The binder covers an acidic, loop-rich surface on the ASH domain-containing protein (abnormal spindle-like microcephaly-associated) from Comamonadaceae, where aromatic and sulfur-containing side chains lie among aspartates and glutamates. Every structure and binding outcome here comes from computation, not experiment.

Target sequence: MRCLLPSFRHCVALSALAVACDAHAQSQTYKLQLPLESDSDVVLQDIVVDAKQTRVTLAVKNTTDESFEACAQPTGSPDAFTLKDLGTGTVLPQLSIGGLSFCNVKMDVVKPGRNKLVKITFPPLPAGATRLQLGEANCQPKPDSDMDYWCFKNIVLPAR

Starting minibinder, 63 residues: SEEAEKIARLYRELKEEVEEDKKLSPFQKAKVLFKLLKAKRNGDLEKLEEIKEHEGDFEFLFR

Computed backbone of the complex, before any changes:
Amino acid sequence: MRCLLPSFRHCVALSALAVACDAHAQSQTYKLQLPLESDSDVVLQDIVVDAKQTRVTLAVKNTTDESFEACAQPTGSPDAFTLKDLGTGTVLPQLSIGGLSFCNVKMDVVKPGRNKLVKITFPPLPAGATRLQLGEANCQPKPDSDMDYWCFKNIVLPAR
Amino acid sequence: SEEAEKIARLYRELKEEVEEDKKLSPFQKAKVLFKLLKAKRNGDLEKLEEIKEHEGDFEFLFR
């Protein structure tokens, strides 16, 4: 949104309130391209941070010679994604997820050589947050679980 | 090689067992199938044999 100020002499007193022209929300995009430690075919492509929300984009690639099926957990599922600020311990819940069908609806096929972009939204980051953790089920598998829940354990946002 | 053929066979057998499983949720099936596919790609015979030894019980992966 662009602020157009009238430059009339009768509006000089209003120009002293120049703060009204700062209504523009600023967003920052972090093109991390951070591969998942447990599977480099799952990549944290980018994070977009603004005052209203945080949006994460994952690239889920199929570099194998065989199709696989994938689905998304809806908001509110215990296995949904969370975004944690490691500095404060604040855990942000998944608000929405797209790019894959929900597991209770259908499975999407990812053919060899293709990928899926998965976009996940969260509440705004705490001020000054620079170290994050992103994962399914809050990165908290049971102690003796051998399941590979996706967990990006140490995301660093440069210079916030 | 003999090991590569064993890996391919175990992978196919386990994949069928997971697809026919009636206890796992769709999300859990997707997770197990993904784990099997990566084990095959990585040549991880030990992992495939470990899973096969549970004789169709895949819930142990989520305990």
């Amino acid at each position: 949104m662009r602020c157009l100020l009238p430059s009339f002499r009768h509006c000089v007193a209003l120009s002293a309130l120049a703060v009204a022209c700062d209504a523009h929300a600023q967003s920052q995009t972090y093109k991390l391209q951070l591969p998942l430690e447990s599977d480099s075919d799952v990549v944290l492509q980018d994070i977009v941070v603004d005052a209203k929300q945080t949006r994460v984009t994952l690239a889920v690639k199929n570099t194998t010679d065989e199709s696989f099926e994938a689905c998304a957990q809806p908001t509110g599922s215990p296995d949904a994604f969370t975004l944690k600020d490691l500095g404060t311990g604040t855990v942000l819940p998944q608000l929405s997820i797209g790019g894959l069908s929900f597991c209770n609806v259908k499975m999407d096929v990812v053919k060899p050589g293709r990928n899926k972009l998965v976009k996940i939204t969260f509440p705004p980051l705490p001020a000054g947050a620079t170290r994050l953790q992103l994962g399914e089920a809050n990165c908290q598998p049971k102690p003796d679980s051998d399941m590979d829940y996706w967990c990006f354990k140490n995301i660093v946002l440069p210079a916030r | 090689s003999e090991e590569a053929e064993k890996i391919a066979r175990l992978y196919r057998e386990l994949k069928e067992e997971v697809e026919e499983d009636k206890k796992l949720s769709p999300f859990q099936k997707a997770k197990v199938l993904f784990k099997l596919l990566k084990a095959k790609r990585n040549g991880d015979l030990e992992k495939l044999e470990e899973i096969k030894e549970h004789e169709g019980d895949f819930e142990f992966l989520f305990r």

The binder's second helix runs along the site, setting Phe27, Phe34 and Leu37 against the target and offering Lys31, Lys35, Lys38, Lys40 and Arg41 to its carboxylates. The binder's fourth helix and tail meet the target loop around Met147. All mutations are in the binder, and each mutant is built on the running best.

## Mutant 1: K38Y+R63K

Computationally, the binder carrying K38Y+R63K binds far less favorably than the start, which remains the running best. No reliable pose emerges. Binder Lys38, on helix 2, normally pairs with target Asp39 and Asp41, whereas the terminal Arg63 bonds through its backbone, so the lost charge at 38 is the likelier cause.

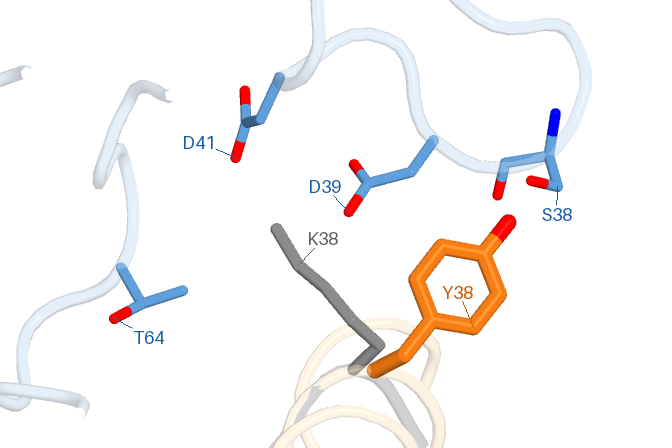
K38Y laid onto the earlier pose near target Asp39 and Asp41, with the old side chain gray, the new one orange and target residues blue. Only one of the repeated predictions is pictured each time, with dashes for its possible hydrogen bonds; the text follows the consensus of the predictions, so the two can differ.

## Mutant 2: K15Y

The K15Y variant is predicted to be a weaker binder than the running best. This helix 1 position only grazes the target with either side chain. The cost may be indirect: binder Tyr11 loses its hydrogen bond to target Glu66, and binder Glu19 approaches the like-charged target Glu69.

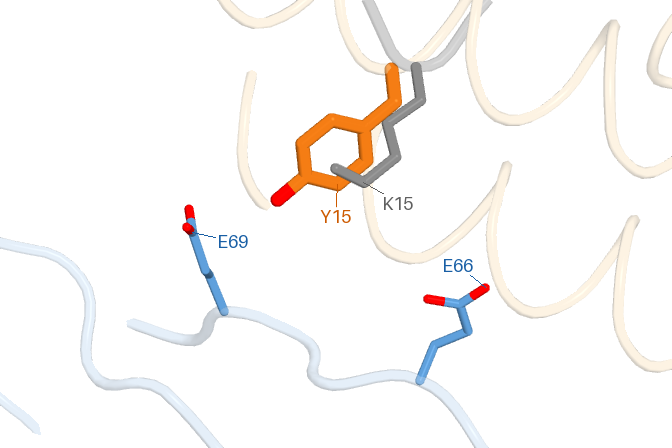
K15Y beside target Glu66 and Glu69.

## Mutant 3: F27W

Our model estimates that F27W boosts binding, and it is carried forward. Early in helix 2, tryptophan keeps phenylalanine's contacts with target Gln73, Asp79, Cys103 and Tyr149 and also reaches Cys71. The larger ring probably fills this patch better, although binder Phe34 loses contact with target Asp39.

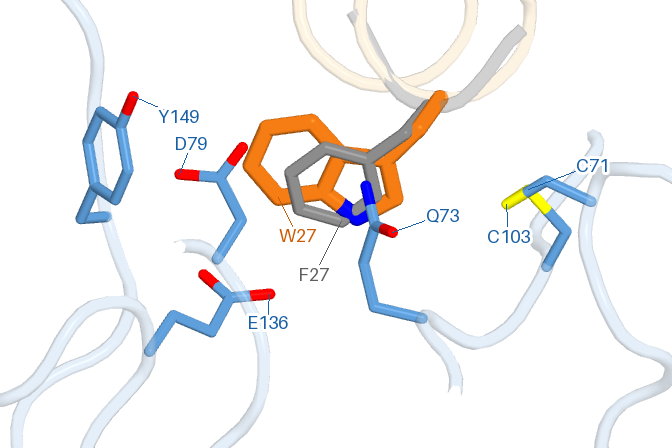
F27W among target Cys71, Gln73, Asp79, Cys103 and Tyr149.

## Mutant 4: W27S+F34R

For W27S+F34R, predicted binding is much lower. Binder Ser27 retains only target Cys103. Midway along helix 2, Arg34 gains a salt bridge to target Asp39 but gives up packing against Trp150. The new charge pair apparently cannot repay the lost aromatic surface.

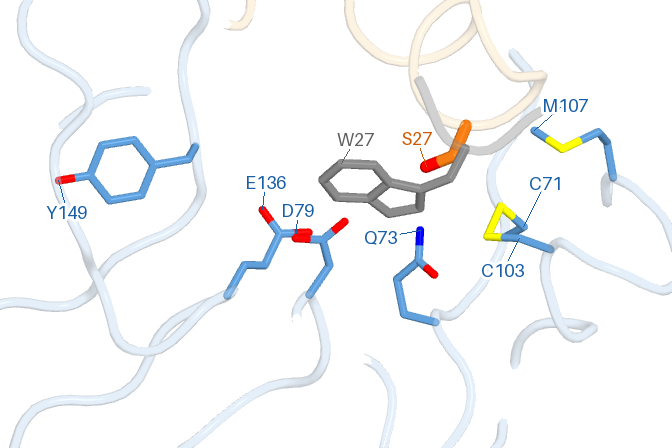
W27S with target Cys71, Cys103, Met107 and Tyr149.

## Mutant 5: K35M+L36I+F60Y

The predicted consequence of K35M+L36I+F60Y is a gain in binding, and all three are kept. On helix 2, Met35 still rests against target Met147 but drops lysine's bonds to Asp148 and the Asp146 backbone. Binder Ile36 makes no lasting contact, and Tyr60 on helix 4 just brushes target Asp146. These contacts do not explain the gain.

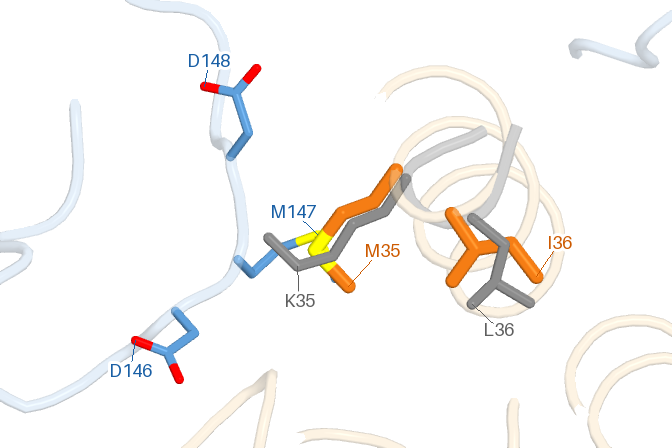
K35M+L36I near target Asp146, Met147 and Asp148.

## Mutant 6: Y11N+K15Y+F62I

Computationally, Y11N+K15Y+F62I compares very unfavorably with the running best, and its placement is uncertain. It removes the binder's Tyr11 ring from target Glu66 and its Phe62 ring from target Met147. Either loss could add to the cost of K15Y seen earlier.

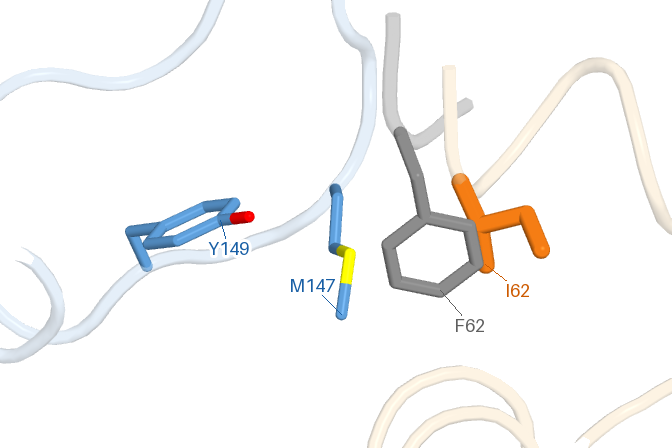
F62I with target Met147 and Tyr149.

## Mutant 7: F34Y+L37S+K47Y

The F34Y+L37S+K47Y variant is modelled as a weaker binder. Its Tyr34 hydrogen-bonds to target Asp39 but leaves Trp150, and its Tyr47, on helix 3, hardly reaches the target. Serine cannot reproduce the packing of binder Leu37 against target Thr64, Glu66 and Phe68, which plausibly contributes.

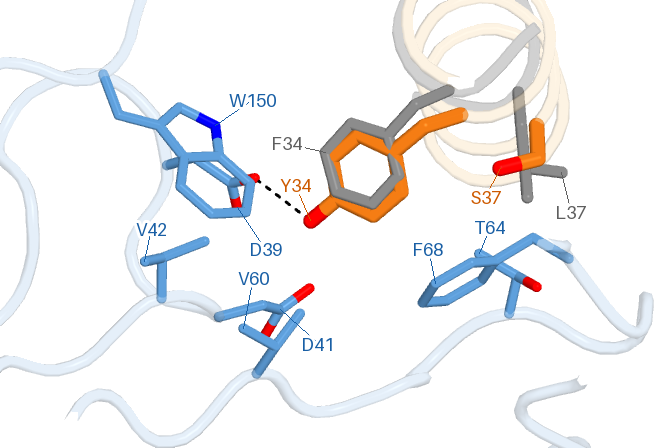
F34Y+L37S facing target Asp39, Thr64, Phe68 and Trp150.

## Mutant 8: P26R+W27N+V32I

Our model estimates that P26R+W27N+V32I greatly diminishes binding. Binder Arg26 finds a salt bridge with target Glu69, and position 32 still only skims target Met147. Binder Asn27, however, holds none of tryptophan's contacts, and vacating that patch probably dominates.

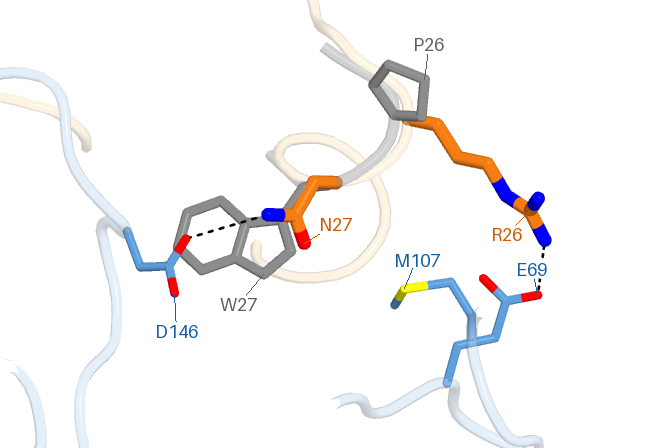
P26R+W27N near target Glu69 and Met107, with the old binder laid onto the new pose.

## Mutant 9: K31H+F62S

For K31H+F62S, computed binding is much lower. Binder Lys31 forms a salt bridge with target Glu136 and a hydrogen bond to the Asp148 backbone. Histidine, shorter and mostly neutral, reduces the first to a hydrogen bond and misses the second. Binder Ser62 also surrenders phenylalanine's packing against target Met147, so both mutations may hurt.

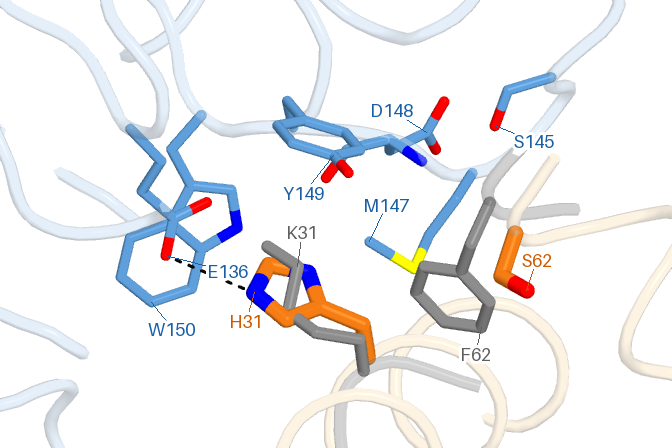
K31H+F62S around target Glu136, Met147 and Asp148.

## Mutant 10: E55N

E55N makes essentially no difference to predicted complex formation and is not kept. Neither side chain at this binder loop position has a stable contact with the target.

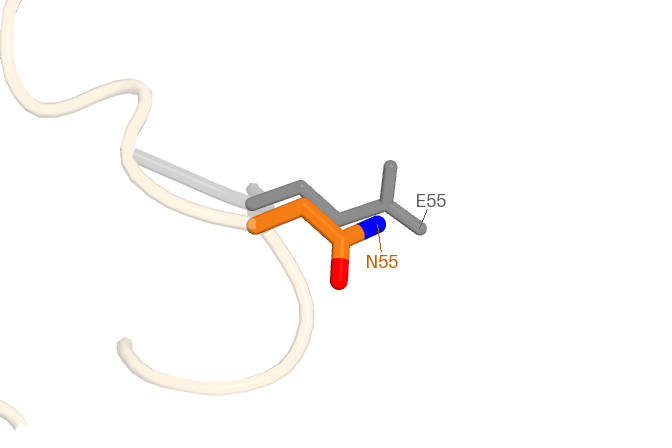
E55N, with no target residue close enough to draw.

## Mutant 11: K31L+V32I+E50Y

Computationally, the binder carrying K31L+V32I+E50Y binds far less favorably than the running best. Its Tyr50, on helix 3, replaces a like-charge approach to target Asp146 with a hydrogen bond, and its Ile32 settles against target Met147. Both look helpful, but binder Leu31 cannot make lysine's bonds to target Glu136 and Asp148, which likely outweighs them.

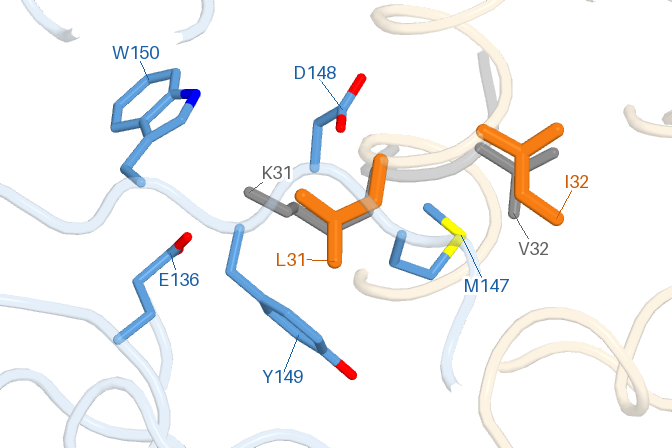
K31L+V32I beside target Glu136, Met147 and Tyr149.

## Mutant 12: W27F

The W27F variant is a weaker binder by prediction. The restored phenylalanine touches target Gln73, Asp79 and Cys103 but loses Cys71 and Tyr149, supporting the idea that this patch rewards the larger ring.

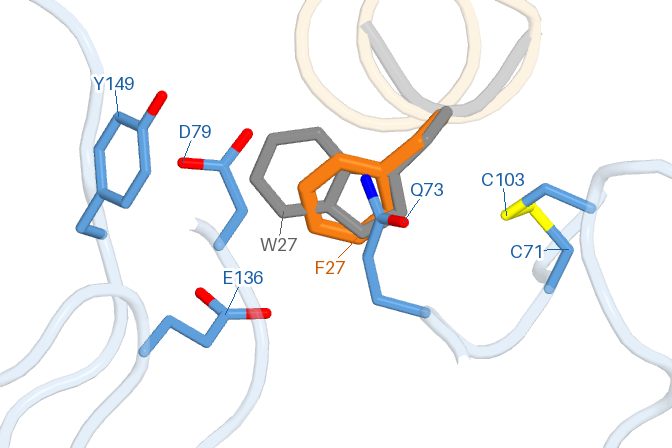
W27F among target Cys71, Gln73, Asp79, Cys103 and Tyr149.

## Mutant 13: K31R

Our model estimates that K31R leaves binding about unchanged, so lysine stays. Arginine preserves the salt bridge to target Glu136 and the hydrogen bond to the Asp148 backbone, while leaning on Trp150 instead of Met147. A long, positive side chain seems to be what matters.

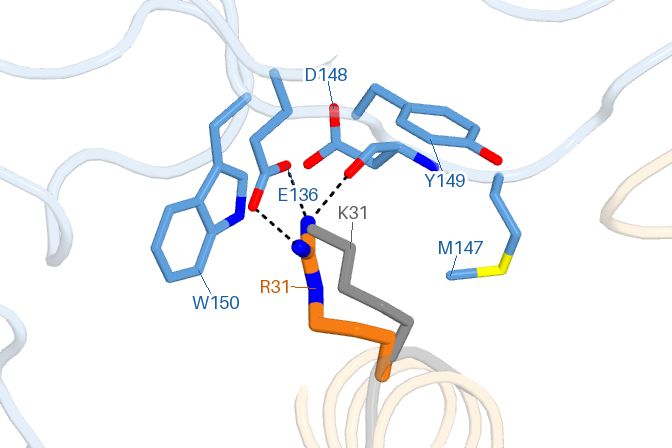
K31R with target Glu136, Asp148 and Trp150.

## Mutant 14: R63D

For R63D, predicted binding is steady, and arginine stays. In the running best, this last residue lightly touches target Asp144 and Ser145. Aspartate bonds to Ser145 backbone to backbone, which may explain why reversing the charge matters so little.

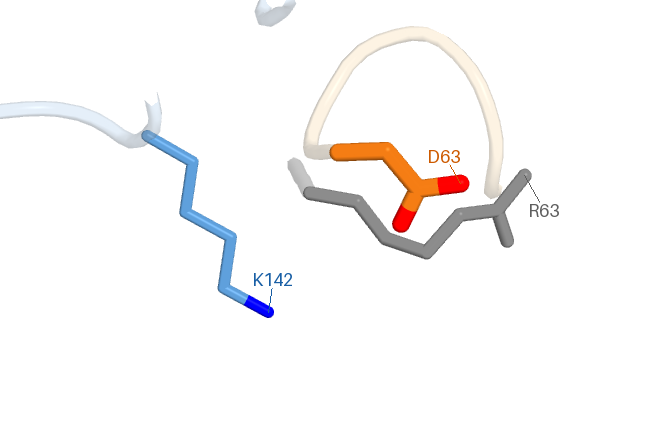
R63D near target Lys142.

## Mutant 15: K38N

The computed consequence of K38N is a large loss of binding. Short, neutral asparagine forfeits the salt bridges to target Asp39 and Asp41, and binder Tyr11, Trp27 and Arg41 lose contacts too. As a lone mutation, it suggests that binder Lys38 helps seat the whole interface.

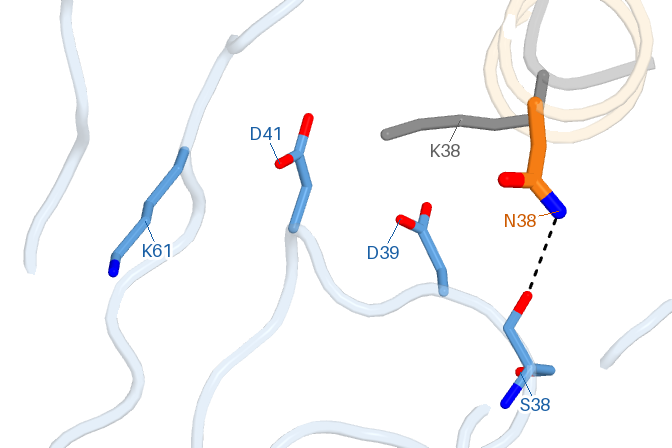
K38N facing target Ser38, Asp39 and Asp41.

## Mutant 16: W27I+K31Y+V32Y

Computationally, W27I+K31Y+V32Y binds far less favorably than the running best, with no trustworthy pose from which to read new contacts. The binder lacks both its large ring at 27 and its positive charge at 31, which probably accounts for the drop.

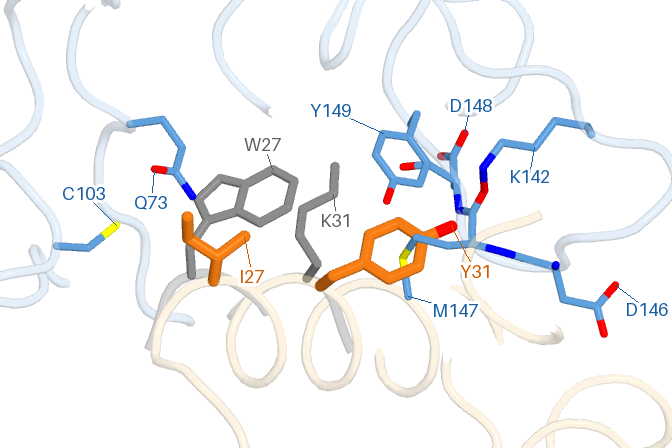
W27I+K31Y laid onto the earlier pose near target Gln73, Cys103, Met147 and Tyr149.

## Mutant 17: R41Y+L61I

The R41Y+L61I variant is expected to be a weaker binder. Late in helix 2, Tyr41 stays against target Thr63 and Thr64 but lacks arginine's salt bridge to target Asp41. On helix 4, Ile61 loses leucine's hold on target Ser145, Asp146 and Met147, while binder Lys31 lets go of target Asp148. A looser grip on that loop may be responsible.

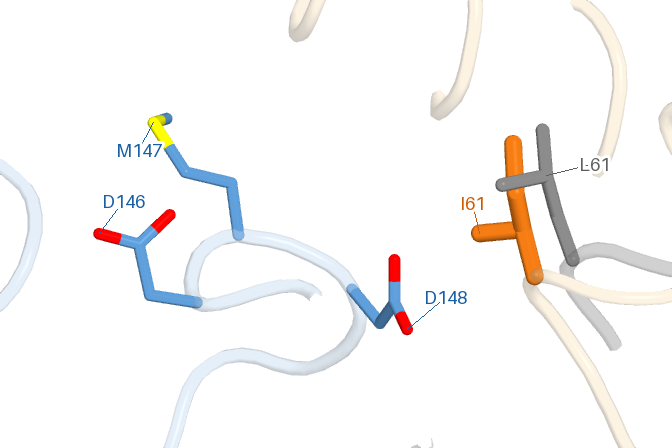
L61I beside target Asp146, Met147 and Asp148.

## Mutant 18: F34L+R41K

Our model estimates that F34L+R41K boosts binding, making it the running best. Binder Leu34 keeps target Phe68 but not Trp150. Binder Lys41 keeps the hydrogen bond to target Thr63 and packs against it as well as Thr64, without the salt bridge to target Asp41. The contacts offer no clear explanation, and neither mutation can be credited alone.

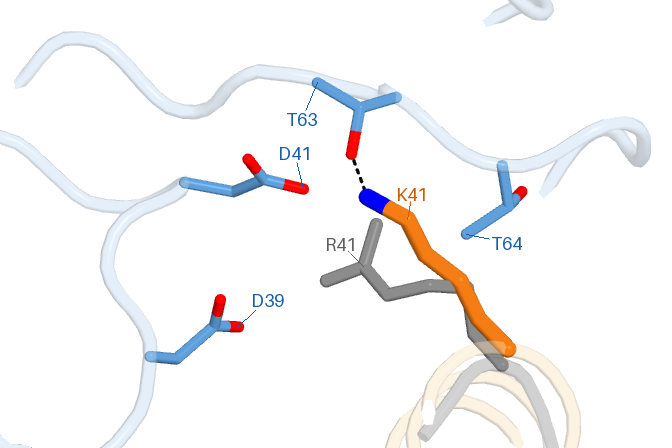
R41K with target Asp39, Asp41, Thr63 and Thr64.

## What the predictions favor

The best design overall carries F27W+F34L+K35M+L36I+R41K+F60Y. It is predicted to bind far better than the start, with a confidently modelled interface.

Final sequence: SEEAEKIARLYRELKEEVEEDKKLSPWQKAKVLLMILKAKKNGDLEKLEEIKEHEGDFEYLFR

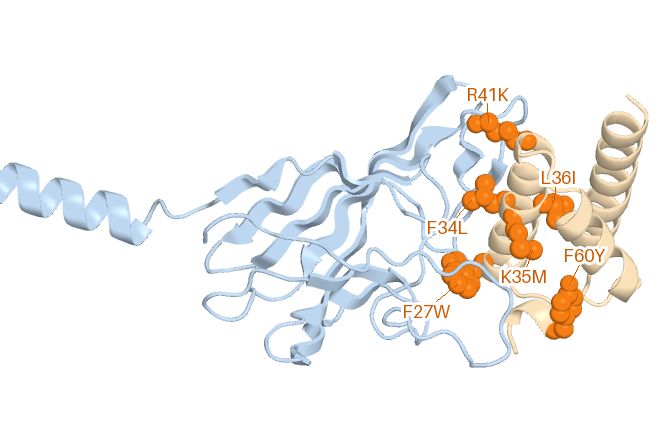
The final complex, with the target pale blue, the binder pale orange and side chains that differ from the start as orange spheres.

The predictions favor three anchors on the binder's second helix. Position 27 does best with tryptophan, spanning the target patch around Cys71, Cys103 and Tyr149. Position 31 calls for lysine or arginine to reach target Glu136 and the Asp148 backbone, and position 38 for lysine to pair with target Asp39 and Asp41.

Around these, the favored design places its Leu34 and Leu37 on target Phe68, its Val32, Met35, Leu61 and Phe62 around target Met147, its Tyr11 on target Glu66 and its Lys41 on target Thr63. Evidence for these choices is softer, because those positions change only in combination. Binder positions 55 and 63 tolerate the single substitutions tried.

The predictions argue against shrinking binder residue 27, removing the positive charge at 31 or 38, or trading hydrophobic packing for serine. Even on this acidic surface, a new salt bridge elsewhere does not appear to make up for a lost anchor.